Designing a minibinder against YbeY

The target is endoribonuclease YbeY from Myxococcia, possibly a single domain of the protein. Its site combines hydrophobic residues (Leu6, Ala40, Leu42, Leu52, Phe56, Phe68), the acids Glu48 and Asp95, and a basic stretch from Arg7 to Arg10.

Target sequence: MPVTLLRRRRKGAAGGSTLVVRRAVLEALADASAEARSVAVLLTDDAEIRGLNAGFRGFDKPTDVLAFALDDAGESAEAAPTEGESAKGEGELGDIVISVERARSQAASRRVTLDSELELLAVHGALHLLGYDHDVPARAKRMRAKTRAIRARLRRGRT

Starting binder, 64 residues: DDEEEFEQLKEAVENPGFSPPFYQVLLRVVEELLEEGDFSEEEREFLEEAKEKLEEAIKKKKKQ

This is the structural model for those sequences.
């Protein structure tokens, strides 16, 4: 079970393809040679993701995706792995939380489908678990490049 | 709907290594299904067992 997915019954969590989300996470893992790892994904609404952000991250700000990395070495999940290092491990890599409600709003603003936006957020969440980030320009550039490559492969798999 | 969430929960409960936030949500799901769901006695027994397992897992994660 490389990807465990839970969609909440909440109104704001409705819509979009769970298969698209699963494929996005699987492709990100494959890109990092992390196929032996597993990820859990929660599809929820704005209220629930905001509560998780506040309760476990201490940030009260809008968010579309959260990633909670697991560290079985007994150390803090805050110590994210260096890009690519997590690919060597086995077992649970971490959890991704996505607000479908916010994804829908963002998709409308960008004039893309909800599935396209969910795909993007799932790739971003998976890349965060794999140690990518966009906190500084150099890392943001690498993360964007990875995102483009992964999504290109997902698109080719659909044709 | 209740059936889709229940099936996803069954899959999730078999995985042992979630983050604390994910465990918290799973427990909330189980509690909601027990309160609102129209499930068979066998399905309710599963939900009660899942609740106990999740409560135990959360307890372990919060302390030593």
């Amino acid at each position: 079970m490389p990807v465990t997915l839970l969609r909440r019954r909440r109104k704001g969590a409705a819509g979009g393809s769970t298969l698209v989300v699963r494929r996005a996470v699987l492709e990100a893992l494959a890109d990092a040679s992390a196929e032996a790892r597993s990820v859990a994904v929660l599809l929820t609404d704005d209220a629930e993701i905001r509560g998780l952000n506040a309760g476990f991250r201490g940030f009260d700000k809008p968010t579309d995706v959260l990633a909670f990395a697991l560290d079985d070495a007994g150390e803090s999940a805050e110590a994210a792995p260096t890009e690519g290092e997590s690919a060597k491990g086995e077992g649970e890599l971490g959890d991704i939380v996505i607000s479908v409600e916010r994804a829908r709003s963002q998709a409308a603003s960008r004039r893309v489908t909800l599935d396209s936006e969910l795909e993007l957020l799932a790739v971003h969440g998976a890349l965060h678990l794999l140690g990518y980030d966009h906190d500084v320009p150099a890392r943001a550039k690498r993360m964007r490049a990875k995102t483009r490559a992964i999504r290109a492969r997902l698109r080719r798999g659909r044709t | 709907d209740d059936e889709e969430e229940f099936e996803q929960l069954k899959e999730a409960v078999e995985n042992p290594g979630f983050s604390p936030p994910f465990y918290q949500v799973l427990l909330r799901v189980v509690e909601e299904l027990l309160e609102e769901g129209d499930f068979s006695e066998e399905e309710r027994e599963f939900l009660e067992e899942a609740k106990e397992k999740l409560e135990e897992a959360i307890k372990k994660k919060k302390k030593q």

All structures and outcomes here are computed, not measured. Each step applies swaps to the baseline, the best binder so far.

1. What do S19H and P21Y do together? Prediction: A large loss, so neither is kept. In the baseline, the binder's loop residue Ser19 hydrogen-bonds to target Asp95, while Pro21 in helix 2 rests against target Phe56 and Phe68. The variant cannot be placed reliably, perhaps because these snug contacts are disturbed.

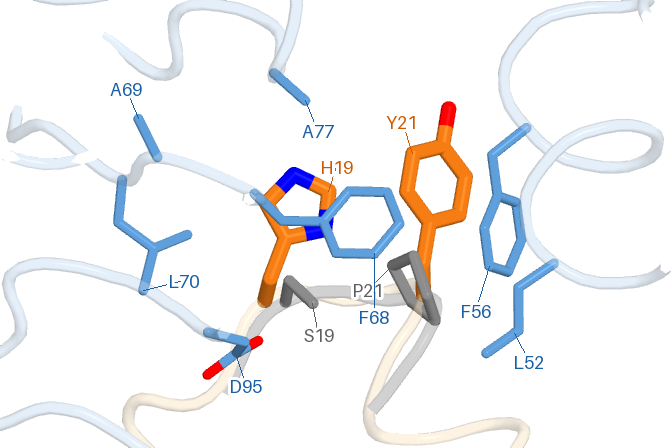
S19H and P21Y near target Phe56, Phe68 and Asp95, with old side chains gray, new ones orange and target residues blue. In every panel, a dashed line is a polar contact in that particular model; a bond that most other predictions lack is treated as absent in the text.

2. How do E4D and R28K fare? Prediction: They are neutral, and the baseline stands. Binder position 4 makes no lasting contact either way. In helix 2, Lys28 loses the arginine's salt bridge to target Glu48 and remains near the like charges of target Arg8 and Arg10, suggesting that this bridge is dispensable.

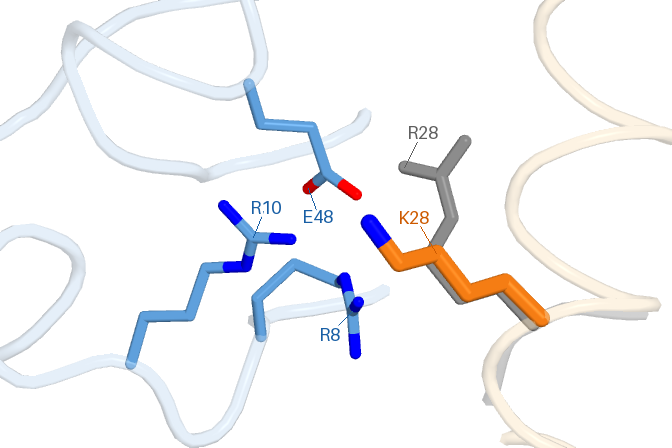
R28K with target Arg8, Arg10 and Glu48.

3. What follows from Q8L and P20A? Prediction: The rank is about the same, and neither is adopted. In binder helix 1, Leu8 trades glutamine's hydrogen bond to the target Arg7 backbone for packing on target Thr4, still touching Leu6. Binder Ala20 meets target Phe56 as proline did. The added packing may offset the lost polar contacts.

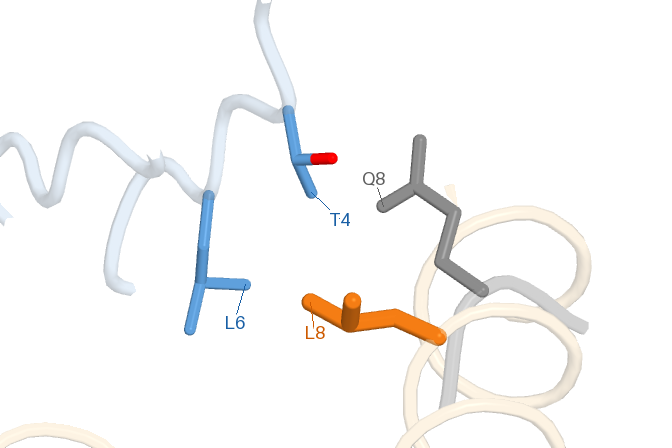
Q8L with target Thr4 and Leu6, the old binder overlaid on the new pose.

4. What is the effect of A12S with F22H? Prediction: Strongly negative, leaving no dependable binding pose, and both are dropped. Binder Ala12 only grazes target Thr4, but Phe22 in helix 2 lies against target Ala40, Val41, Leu42 and Asp95. A polar histidine probably suits this mostly greasy patch poorly, although A12S may contribute.

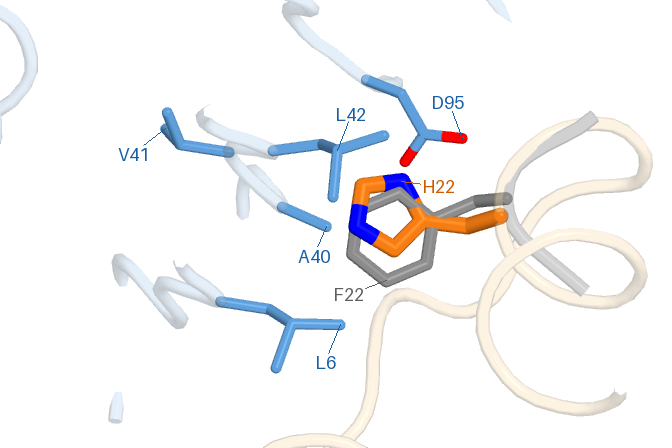
F22H with target Ala40, Val41, Leu42 and Asp95.

5. Where do Q8D and F18H leave the design? Prediction: It ranks higher and becomes the baseline. Binder Asp8 retains the hydrogen bond to the target Arg7 backbone and touches Leu5 as well as Leu6. In the binder's loop, His18 exchanges packing on target Ala40 for a hydrogen bond to Asp95. Either that bond or the extra acid near the target's arginines could explain the gain.

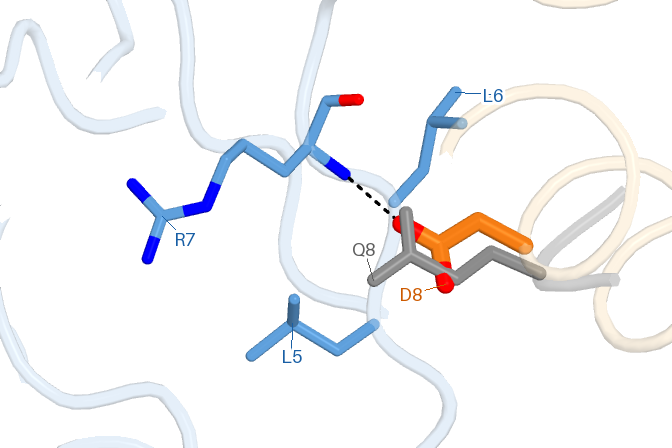
Q8D with target Leu5, Leu6 and Arg7.

6. What comes of E11F and P21W? Prediction: The pair scores far below the baseline and is discarded. Binder Phe11 still touches target Met1 and Thr4 but cannot form glutamate's salt bridge to Arg22. Binder Trp21 reaches beyond target Phe56 and Phe68 to Leu42, Leu52, Asp95 and Val97. Meanwhile helix 1 loses salt bridges to target Arg8 and Arg9, so the bulk may unsettle the wider fit.

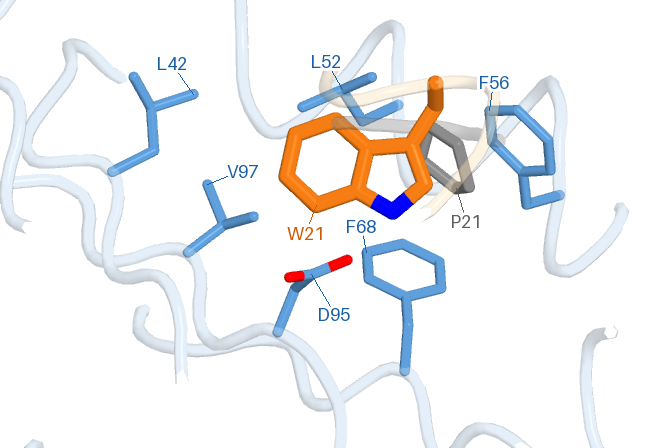
P21W with target Leu42, Leu52, Phe56, Phe68, Asp95 and Val97.

7. How do E4V and Q24L compare with the baseline? Prediction: They rank lower and are set aside. In this baseline, binder Glu4 forms a salt bridge with target Arg7, which valine cannot. Binder Leu24 simply takes over glutamine's contact with target Phe56. Binder Glu5 also loses its bridge to target Arg8, suggesting a looser hold on the basic stretch.

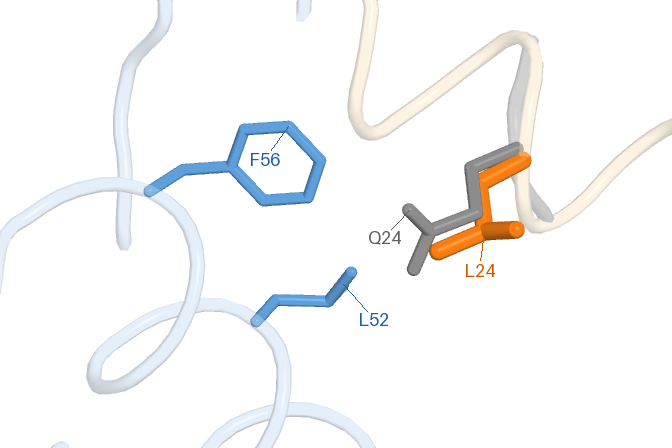
Q24L with target Leu52 and Phe56.

8. What happens with E5P and E11D? Prediction: They are highly deleterious, and the baseline is unchanged. Binder Glu5 pairs with target Arg8 and Arg9 and hydrogen-bonds to the Arg9 backbone. Proline keeps none of this and may distort helix 1. The shorter binder Asp11 hardly reaches target Met1 and Thr4, and no longer pairs with Arg22.

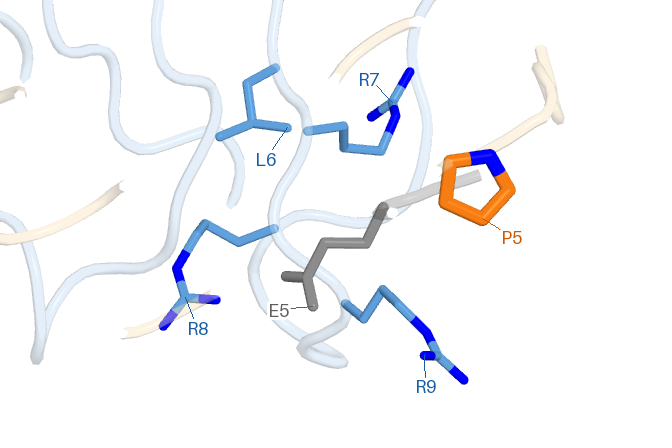
E5P beside target Leu6 through Arg9.

9. What about E5Q and K63R? Prediction: No real change, so neither is retained. Binder Gln5 gives up the salt bridges but still lies against target Arg9 and hydrogen-bonds to the Arg7 backbone. Position 63, in binder helix 3, has no persistent contact with either side chain. A polar residue at position 5 can apparently manage without a charge.

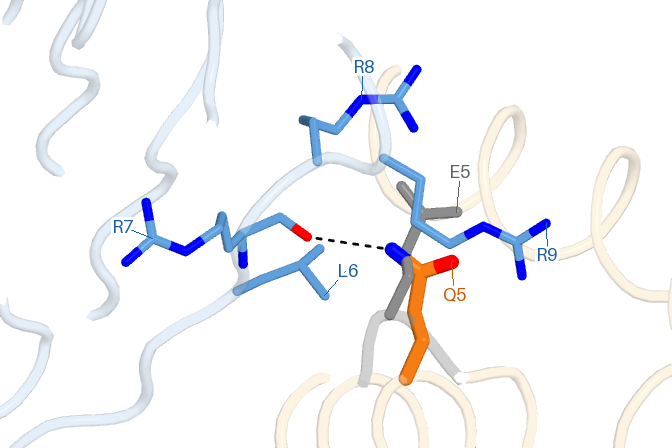
E5Q beside target Leu6 through Arg9.

10. How does the binder respond to F22M and Q24K? Prediction: It ranks level with the baseline, which stays. Binder Met22 covers target Ala40, Leu42 and Asp95 as phenylalanine does, and Lys24 preserves the contact with target Phe56. A flexible hydrophobic chain seems able to replace the ring at position 22.

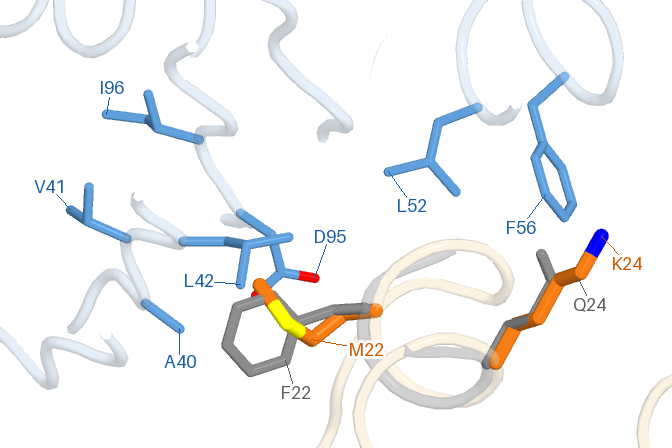
F22M and Q24K with target Ala40, Leu42, Phe56 and Asp95.

11. What do D1S and G17D bring? Prediction: A gain, and both enter the baseline. The binder's first residue only brushes target Arg9, before and after. In the loop, Gly17 scarcely meets target Leu70 and Glu92, whereas Asp17 packs against Leu70, and neighboring Pro16 now touches target Glu92. A closer-fitting loop is a plausible cause, though the swaps are not tested separately.

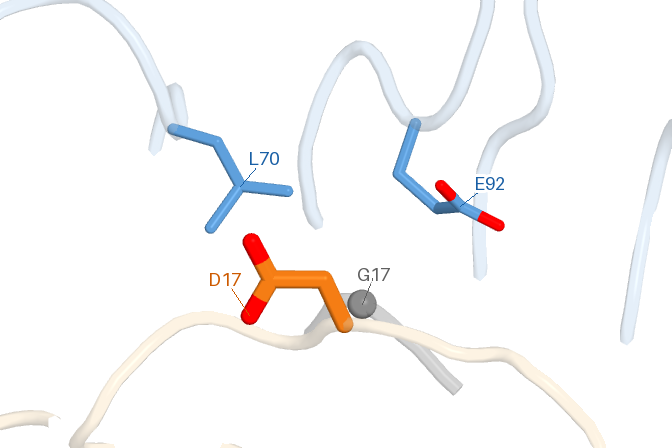
G17D with target Leu70 and Glu92.

12. How do P20L and F22M perform? Prediction: The effect is positive, and both are carried forward. Binder Leu20 replaces proline against target Phe56, while Met22 holds target Leu42 and Asp95 but lets go of Ala40 and Val41. F22M was part of a neutral pair in step 10, hinting that leucine suits the target's aromatic ring, but the contacts alone do not explain the gain.

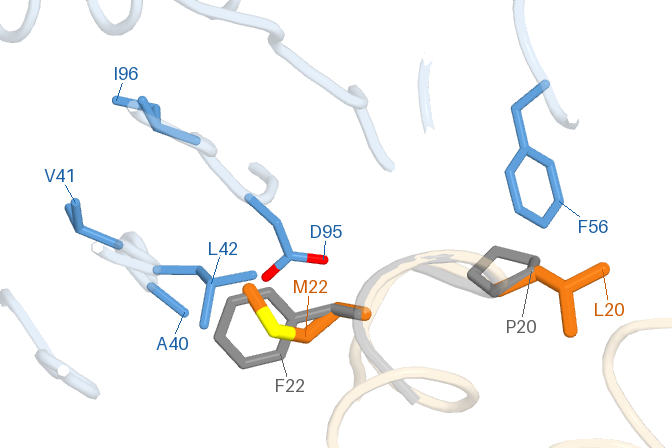
F22M and P20L with target Ala40, Val41, Leu42, Phe56 and Asp95.

13. What results from D2E and V25H? Prediction: They score below the baseline and are left out. Binder Glu2 touches target Arg9 without aspartate's salt bridge. In helix 2, His25 keeps valine's contacts with target Leu42, Glu48 and Leu52 and adds a hydrogen bond to Glu48. However, binder Met22 loses target Leu42, so the larger ring may disrupt nearby packing.

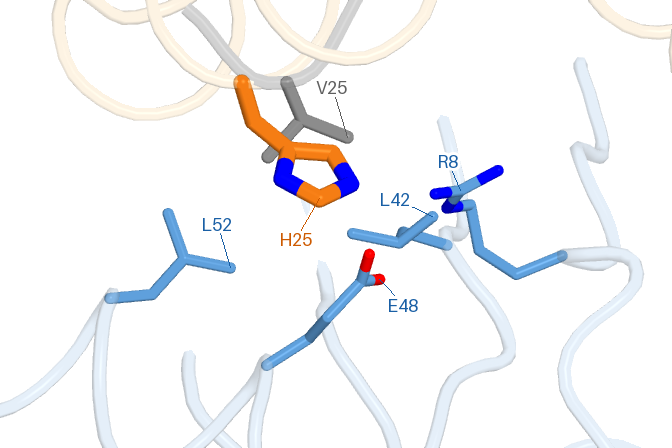
V25H with target Arg8, Leu42, Glu48 and Leu52.

14. What do D8Y and S19P change? Prediction: The design ranks much lower, and neither is kept. Binder Tyr8 spreads over target Thr4, Leu5, Leu6 and Ala40 but forfeits the hydrogen bond to the Arg7 backbone. Binder Pro19 touches target Phe56 and Phe68 but, lacking both a hydroxyl and a backbone NH, loses serine's bonds to Asp95. The binder shifts, plausibly because these polar anchors are gone.

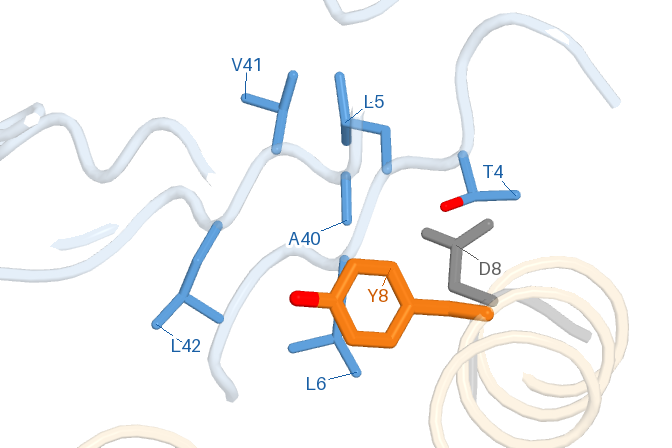
D8Y with target Thr4, Leu5, Leu6 and Ala40, the old binder overlaid on the new pose.

15. Where do E5W and S19W rank? Prediction: Below the baseline, which remains. Binder Trp5 lies on target Leu6 and Arg9 and bonds to the Arg7 backbone, without glutamate's salt bridges. Binder Trp19 reaches target Leu52, Phe56 and Phe68 and keeps the backbone hydrogen bond to Asp95, but loses the side-chain one. Extra hydrophobic contact does not appear to repay the polar losses.

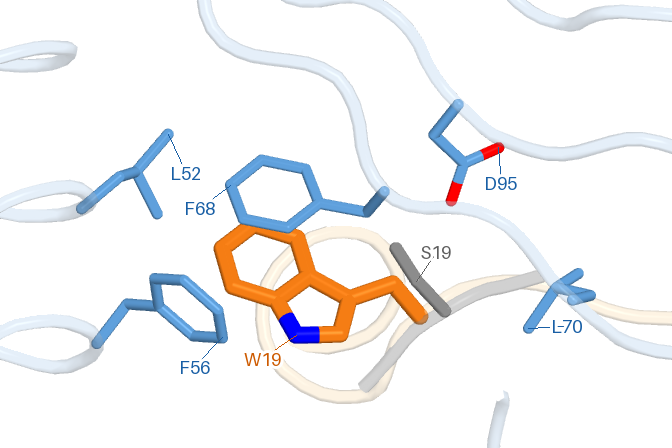
S19W with target Leu52, Phe56, Phe68 and Asp95.

16. What is the outcome of L9W and V25W? Prediction: Severely deleterious, with no trustworthy pose, so both are dropped. Binder Leu9 makes only glancing contact with target Leu6, while Val25 nestles among target Leu42, Glu48 and Leu52. Tryptophan may be too large for either place.

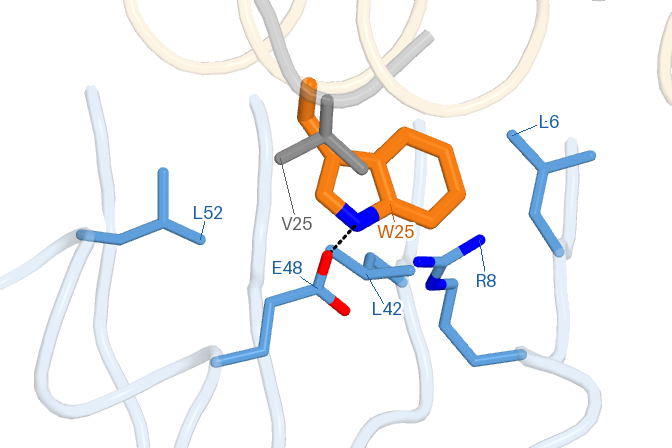
V25W with target Leu42, Glu48 and Leu52.

17. How do E11D and S19T fare? Prediction: They are neutral and are not adopted. Binder Asp11 largely withdraws from target Met1 and Thr4. Binder Thr19 keeps a hydroxyl, both hydrogen bonds to target Asp95 and the Phe68 contact, and also touches Leu70. Tolerance of E11D here points toward E5P as the likelier problem in step 8.

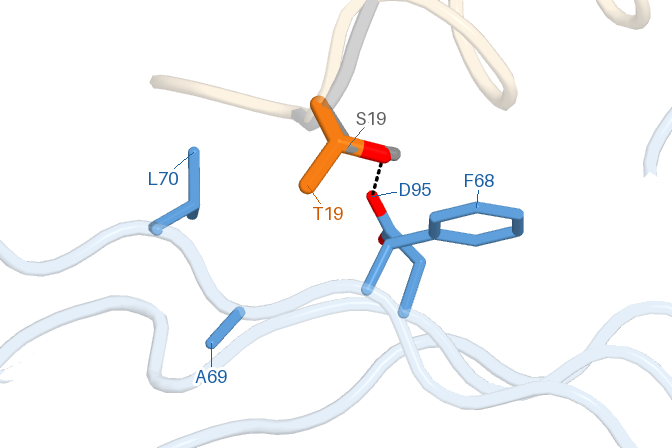
S19T with target Phe68, Leu70 and Asp95.

The best design comes from step 12 and carries D1S, Q8D, G17D, F18H, P20L and F22M. It ranks far above the start, with a confidently predicted interface.

Final binder: SDEEEFEDLKEAVENPDHSLPMYQVLLRVVEELLEEGDFSEEEREFLEEAKEKLEEAIKKKKKQ

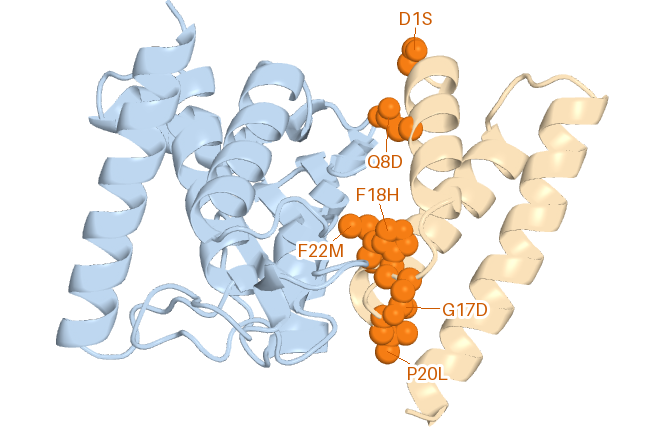
The final complex, with the target pale blue, the binder pale orange and side chains that differ from the start as orange spheres.

What does this target want from a binder? The predictions favor a small hydroxyl side chain, serine or threonine, at binder position 19 to hydrogen-bond with target Asp95, with His18 bonding alongside and Asp17 against target Leu70. In binder helix 2, they favor Leu20 and compact Pro21 on target Phe56, methionine or phenylalanine at 22 on target Leu42, and a small hydrophobic valine at 25.

Toward the target's arginines, the favored binder face is acidic, with Asp2, Glu5, Asp8, Glu32 and Glu36, though glutamine is tolerated at 5 and the last two are never varied. Since the swaps come in pairs, the cautions are inferred: avoid proline at binder positions 5 and 19, large rings at 19, 21 and 25, histidine at 22, and added bulk that costs hydrogen bonds or salt bridges.